# Fitting a minibinder to a KIB1-4 beta-propeller

The target is a KIB1-4 beta-propeller domain-containing protein from Brassicaceae, possibly one domain of a longer chain.

Target sequence: MGSLHLNSNNNKLKYQKMRLSNLPKIPDAGREMLDQCYMSKHLVESPSGELFLINWYSQCIHTEEKDGEVEGIHSKTKRFMVFREDEKSKDFSYTEDIGDVCIFLSASEAFCLTASMYPGLKPNSIYYIGHGLGSYDLASGTVHSFYPPRVPMLNHVPFWIPSHL

Starting binder, 82 residues: QNNIIPLFYQKDGRVSSMEVKLPEEIVKALQSGDPKDIEKGRKEFKKYMKEVLKKAFPYLSDEELEELANMLLAIYIRQFNN

Predicted complex (target, then binder):
Amino acid sequence: MGSLHLNSNNNKLKYQKMRLSNLPKIPDAGREMLDQCYMSKHLVESPSGELFLINWYSQCIHTEEKDGEVEGIHSKTKRFMVFREDEKSKDFSYTEDIGDVCIFLSASEAFCLTASMYPGLKPNSIYYIGHGLGSYDLASGTVHSFYPPRVPMLNHVPFWIPSHL
Amino acid sequence: QNNIIPLFYQKDGRVSSMEVKLPEEIVKALQSGDPKDIEKGRKEFKKYMKEVLKKAFPYLSDEELEELANMLLAIYIRQFNN
């Protein structure tokens, strides 16, 4: 089971052939926020053989010290959009319900697990590492980030790279 | 090295790393093929990882530690099923 990141021209051409349907209607303020985001595309196959496309939206945060110097750039996850492939039409239809599936996204890999086989994992969710660390509930559209609100000037959010590399 | 888990994180604007060395008993239990030993190994993995993560990232809540430990367990176990 593999993943595909849109960081190369070849991968970009593959994703340009995918048709998206049932796009969610987003209020103007939300659309403006998404227009300002970096977006990456990820393909992943579920344990049952369903193909999902995930659009991962993030925003770079430019952090300055009090003396006005730029000290760092980090990113935060803002939203995901998940699309399920219709095997007949090959269109990818927006969905907020992937059932008993957890999607895992990291810098190097994307994969799916059957959530009920792993006690403690929430179904219908994305667990992400990169652009922060946390989870996303597809049903509510809520991003749950794992970083302290008391340290906005420093990036102490844990993340990791899978060890299989 | 089935007992070493590398963690990479950002601290003070830089990428830092740590290695978490799992007790051999946990690794053995998770790879044992016996459902009773595997379940015990999963519980001990999470307990151990929550303790390590709490020391390294003391600002994380218990709910965040539990969820992160669940994520790490799933990632770790997946390596044996691929």

The site combines nonpolar target side chains, including F104, F111, Y127, L133, F146 and W160, with a loop running from Y118 to K122. The starting binder lays its third helix across this surface, while its first strand forms backbone hydrogen bonds with target N155 and F159.

All structures and outcomes here are computed, not measured. Each design mutates the current lead, initially the starting binder, and is compared with it.

## 1. K11R/L72I

Binder K11, in the first strand, makes the backbone hydrogen bond to target N155, and L72, in the third helix, rests against target W160. Predicted affinity is essentially unchanged, so neither mutation is kept. Both replacements lack steady contacts, but binder I77 reaches target Y118 and R78 reaches target L113, perhaps offsetting the losses.

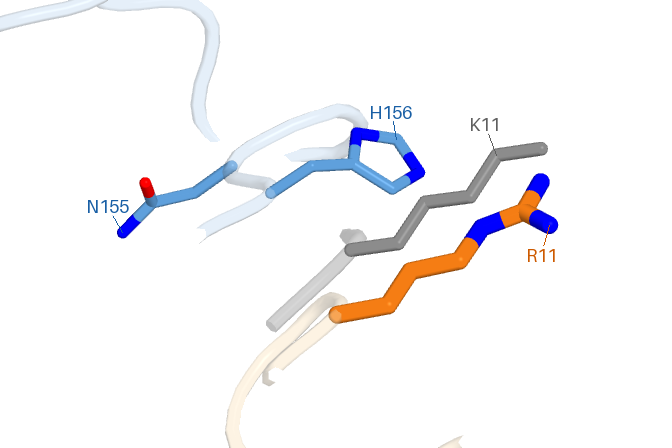
K11R near target N155 and H156, with the old side chain gray, the new one orange and target residues blue. Only one of the repeated predictions is pictured each time, with dashes for its possible hydrogen bonds; only those that persist from model to model count as bonds in the text.

## 2. L68M/Q79M

In the third helix, binder L68 packs against target L133 and F146, while Q79 grazes target S163 and H164. The pair decreases predicted affinity and is dropped. M68 keeps both partners and adds target P158, and M79 meets target L165. However, binder E67 leaves target Y127, and R78 loses its salt bridge to target E109. The methionines may gain their contacts by unsettling the rest of the helix.

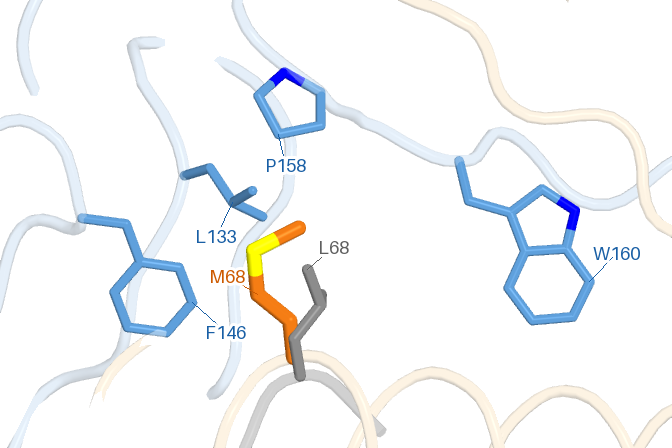
L68M with target L133, F146, P158 and W160.

## 3. M71E/R78Q

Binder M71 lies against target F104 and Y127. Two turns along, R78 pairs with target E109 and leans on target F111. Predicted affinity decreases sharply, and the lead stands. No reliable pose emerges. Burying a carboxylate among aromatic rings is a plausible cause, though the simultaneous change at 78 may contribute.

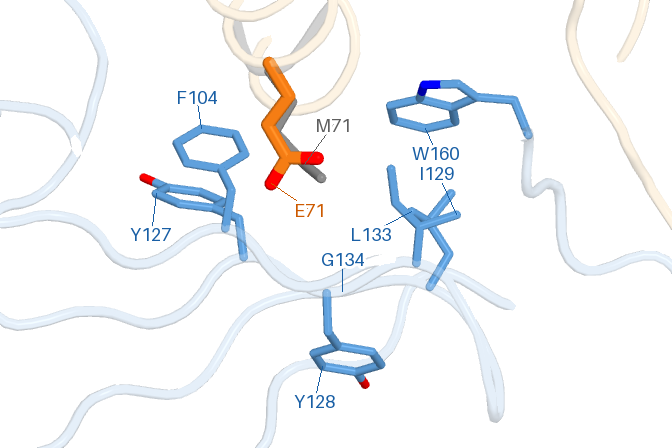
M71E, laid onto the earlier design's pose, near target F104, Y127, I129 and L133.

## 4. E64D/R78H

Binder E64, early in the third helix, touches target F146, and R78 contacts target E109 and F111. Predicted affinity increases, making this the current lead. The shorter D64 retains F146 and adds a hydrogen bond to target H144. H78 stays against F111 without the salt bridge, which is therefore dispensable here. Binder L60 also reaches target F146, and I77 reaches target Y118. The new hydrogen bond and ring packing may both help, but neither mutation is tested alone.

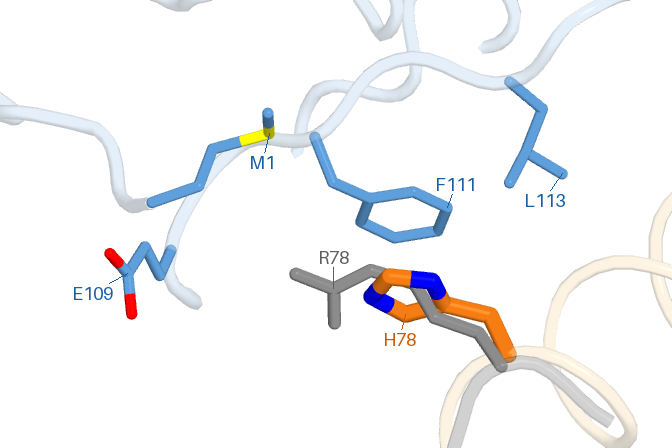
R78H with target E109, F111 and L113.

## 5. L7P/M71Y

Binder L7, in the first strand, only brushes target F159, whereas M71 now nestles among target Y127, Y128, I129 and L133. A decrease in predicted affinity leaves the lead in place. The binder shifts, with P7 making no steady contact and Y71 trading I129 for target F104 and a hydrogen bond to Y128's backbone. The rigid ring may fit less well than flexible methionine, or proline may distort the strand.

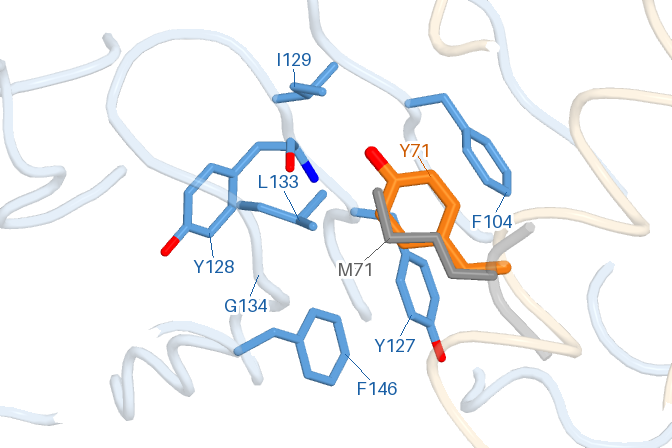
M71Y with target F104, Y127, Y128, I129 and L133.

## 6. A74I/I75K

Binder A74 and I75, neighbors in the third helix, both touch target F104, and I75 also meets target I129. Predicted affinity decreases steeply, and both mutations are discarded. The binder finds no dependable pose. Extra bulk at 74 could crowd the interface, while lysine at 75 would bring charge into a nonpolar patch.

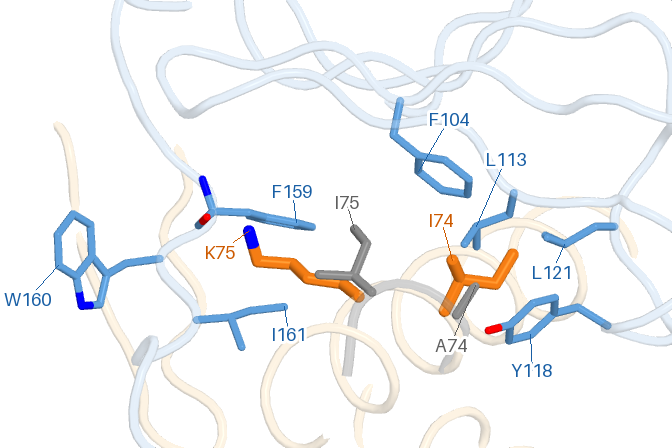
A74I/I75K, laid onto the earlier design's pose, near target F104, L113, Y118 and W160.

## 7. P6G/Y59F

Binder P6, in the first strand, skims target W160, and loop residue Y59 packs against target P148. There is no clear change in predicted affinity, and the lead is retained. In a shifted pose, G6 has no steady partner, while F59 touches target Y147, P148 and V151. The ring appears to matter more than its hydroxyl in this setting.

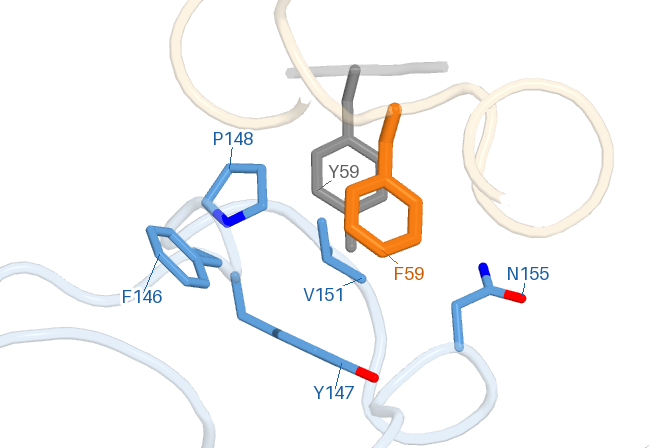
Y59F with target F146, Y147, P148 and V151.

## 8. I4W/Q79V

Binder I4, in the first strand, has no steady target contact, and Q79 lightly touches target I161, P162 and S163. Predicted affinity holds level, so the lead stays. The pose shifts and binder A74 leaves target F104, while W4 finds no partner and V79 merely grazes target H164. Added hydrophobicity seems to offer little at these margins.

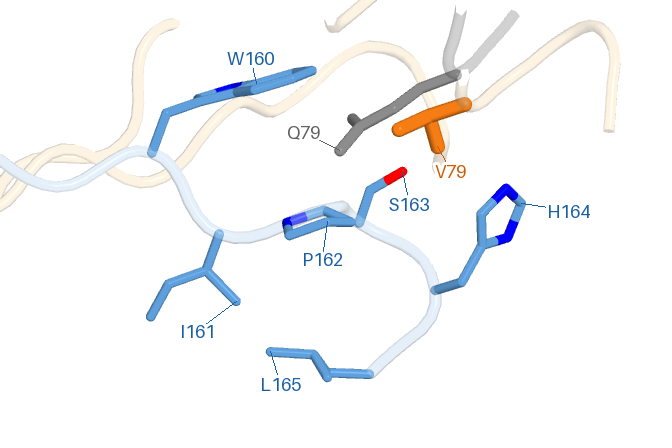
Q79V beside target W160 through L165.

## 9. L68K

Binder L68 still sits against target L133 and F146. With lysine there, predicted affinity decreases greatly, and the mutation is set aside. No convincing pose is found. In this lead's arrangement, position 68 probably lies too deep among nonpolar groups for a charged tip to reach water.

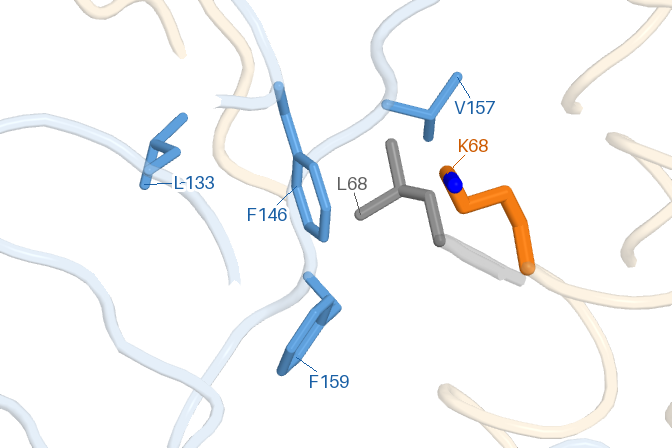
L68K with target L133, F146, V157 and F159.

## 10. L68N/A74I

These mutations replace binder L68, which contacts target L133 and F146, and A74, which contacts target F104. The result is a large decrease in predicted affinity, and the lead is unchanged. The pose is again unresolved. Short, polar asparagine probably cannot replace leucine's packing. Isoleucine at 74 has now accompanied two severe losses, but each time with another plausible culprit.

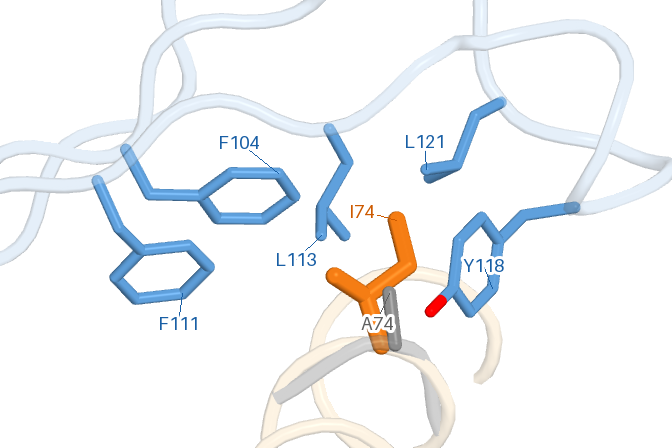
A74I, laid onto the earlier design's pose, near target F104, F111, L113, Y118 and L121.

## 11. A74V/Q79N

Binder A74 faces target F104, while Q79 has only glancing contacts with target I161 through S163. Predicted affinity decreases, and neither mutation is carried forward. V74 adds target L121 and N79 packs on target P162, but binder I77 loses target Y118. Together with the isoleucine designs, this suggests that branched side chains suit position 74 poorly, although no design isolates the effect.

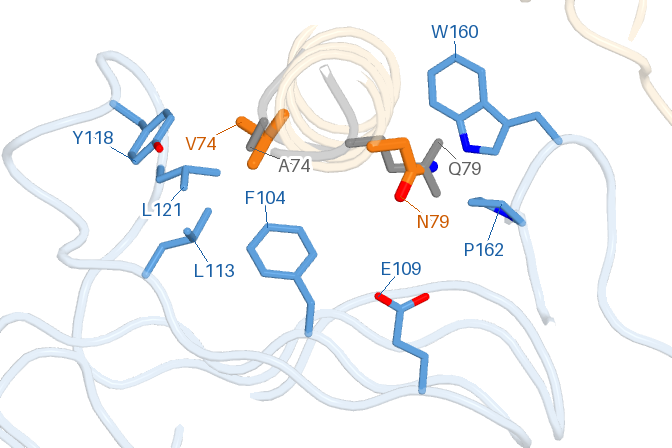
A74V/Q79N with target F104, Y118, L121 and P162.

## 12. F8P/N70A

In this lead, binder F8 only brushes target Y147 and V157 through W160. Binder N70, in the third helix, packs against target G120 and hydrogen-bonds to its backbone. Here predicted affinity increases, and the design becomes the current lead.

The binder settles differently, with P8 against target F159 and A70 against target G120 and L121. Binder Q10 reaches target P148, and K46 hydrogen-bonds to the backbone of target P119. Alanine may let the helix sit closer to the loop, while proline may reposition the strand; their contributions are not separated.

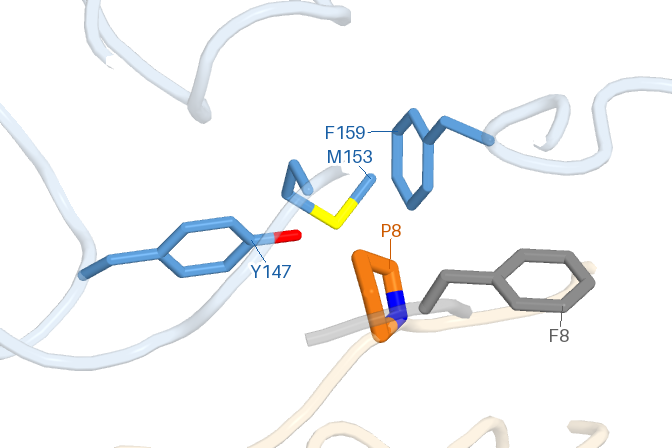
F8P, with the old binder laid onto the new pose, near target Y147, M153 and F159.

## 13. L68K

The mutation from design 9 returns in a lead where binder L68 packs only against target F146. Predicted affinity increases, and this becomes the current lead.

The pose shifts again, placing K68 against target F146 and Y147. Binder Y9 and Q10 also engage Y147, and Q10 hydrogen-bonds to the backbone of target L133. Lysine's hydrocarbon stem can pack on rings while its tip stays hydrated, which the rearranged interface may now permit. The same mutation thus has opposite predicted effects in two backgrounds.

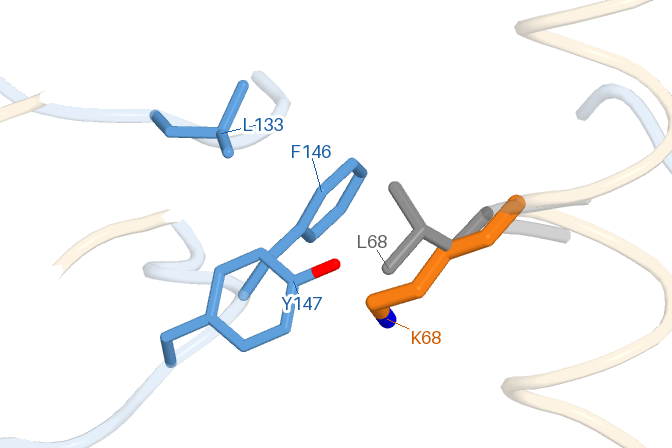
L68K with target L133, F146 and Y147.

## 14. D12Q

Binder D12, in the loop after the first strand, makes only slight contact with target H74. Predicted affinity decreases dramatically, so aspartate stays. Q12 has no steady partner, and in the shifted pose binder Y9 and Q10 lose target Y147, along with Q10's hydrogen bond to target L133. D12's own contact does not explain so large an effect; it may instead shape the turn that positions the strand.

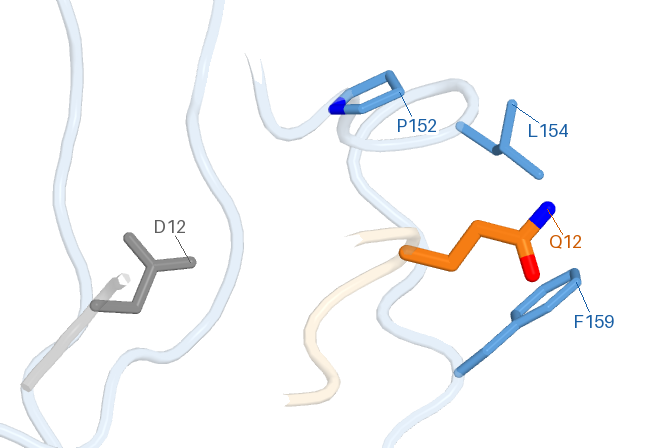
D12Q, with the old binder laid onto the new pose, near target P152, L154 and F159.

## 15. A70N

Binder A70 packs against target G120 and L121, and this mutation restores the starting asparagine. A large decrease in predicted affinity follows, and alanine is kept. N70 touches only G120, the binder moves, and the same Y9 and Q10 contacts disappear. This single change shows that the current lead favors alanine here, probably because it fits closely against the loop.

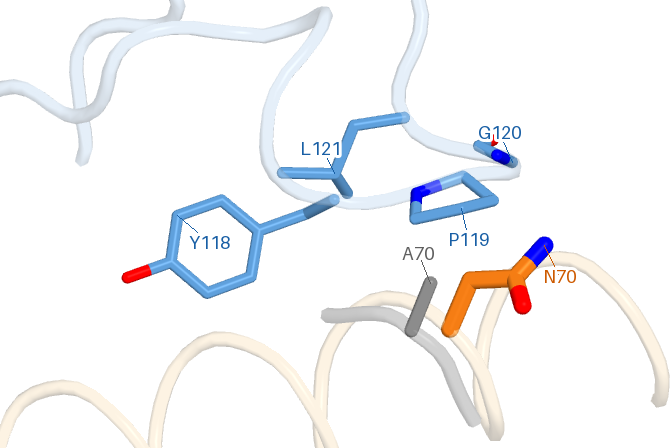
A70N beside target Y118, P119, G120 and L121.

## What the target favors

Design 13 is the best overall, carrying F8P/E64D/L68K/N70A/R78H. Its predicted affinity is far higher than the starting binder's, and its interface is modelled with confidence.

Final binder: QNNIIPLPYQKDGRVSSMEVKLPEEIVKALQSGDPKDIEKGRKEFKKYMKEVLKKAFPYLSDEDLEEKAAMLLAIYIHQFNN

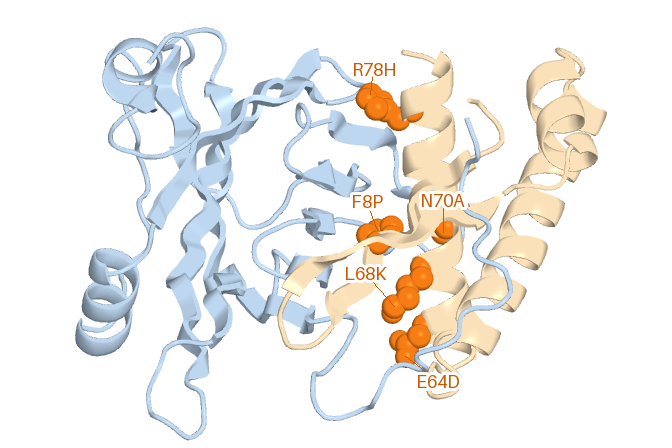
The final complex, with the target pale blue, the binder pale orange and side chains that differ from the start as orange spheres.

The predictions favor a third helix that presents small or flexible nonpolar groups to the target. Binder A70 fits against target G120 and L121, A74 and I75 cover target F104, and M71 meets target Y127, I129 and F146. Polar residues complete this face: binder E67 forms a salt bridge with target K122 and a hydrogen bond with target Y127, while H78 rests on target F111.

The final pose also favors aromatic residues at binder 9 and 57, against target Y147 and M153, and a hydrogen-bonding Q10 beside target L133. Binder D12 appears to support this arrangement indirectly. Lysine at binder 68, against target F146 and Y147, is favored only with F8P/N70A already present.

In this final setting, the predictions argue against glutamine at binder 12 and asparagine at 70. More tentatively, because these mutations came in pairs, they disfavor charge at 71 or 75, tyrosine at 71 and branched bulk at 74.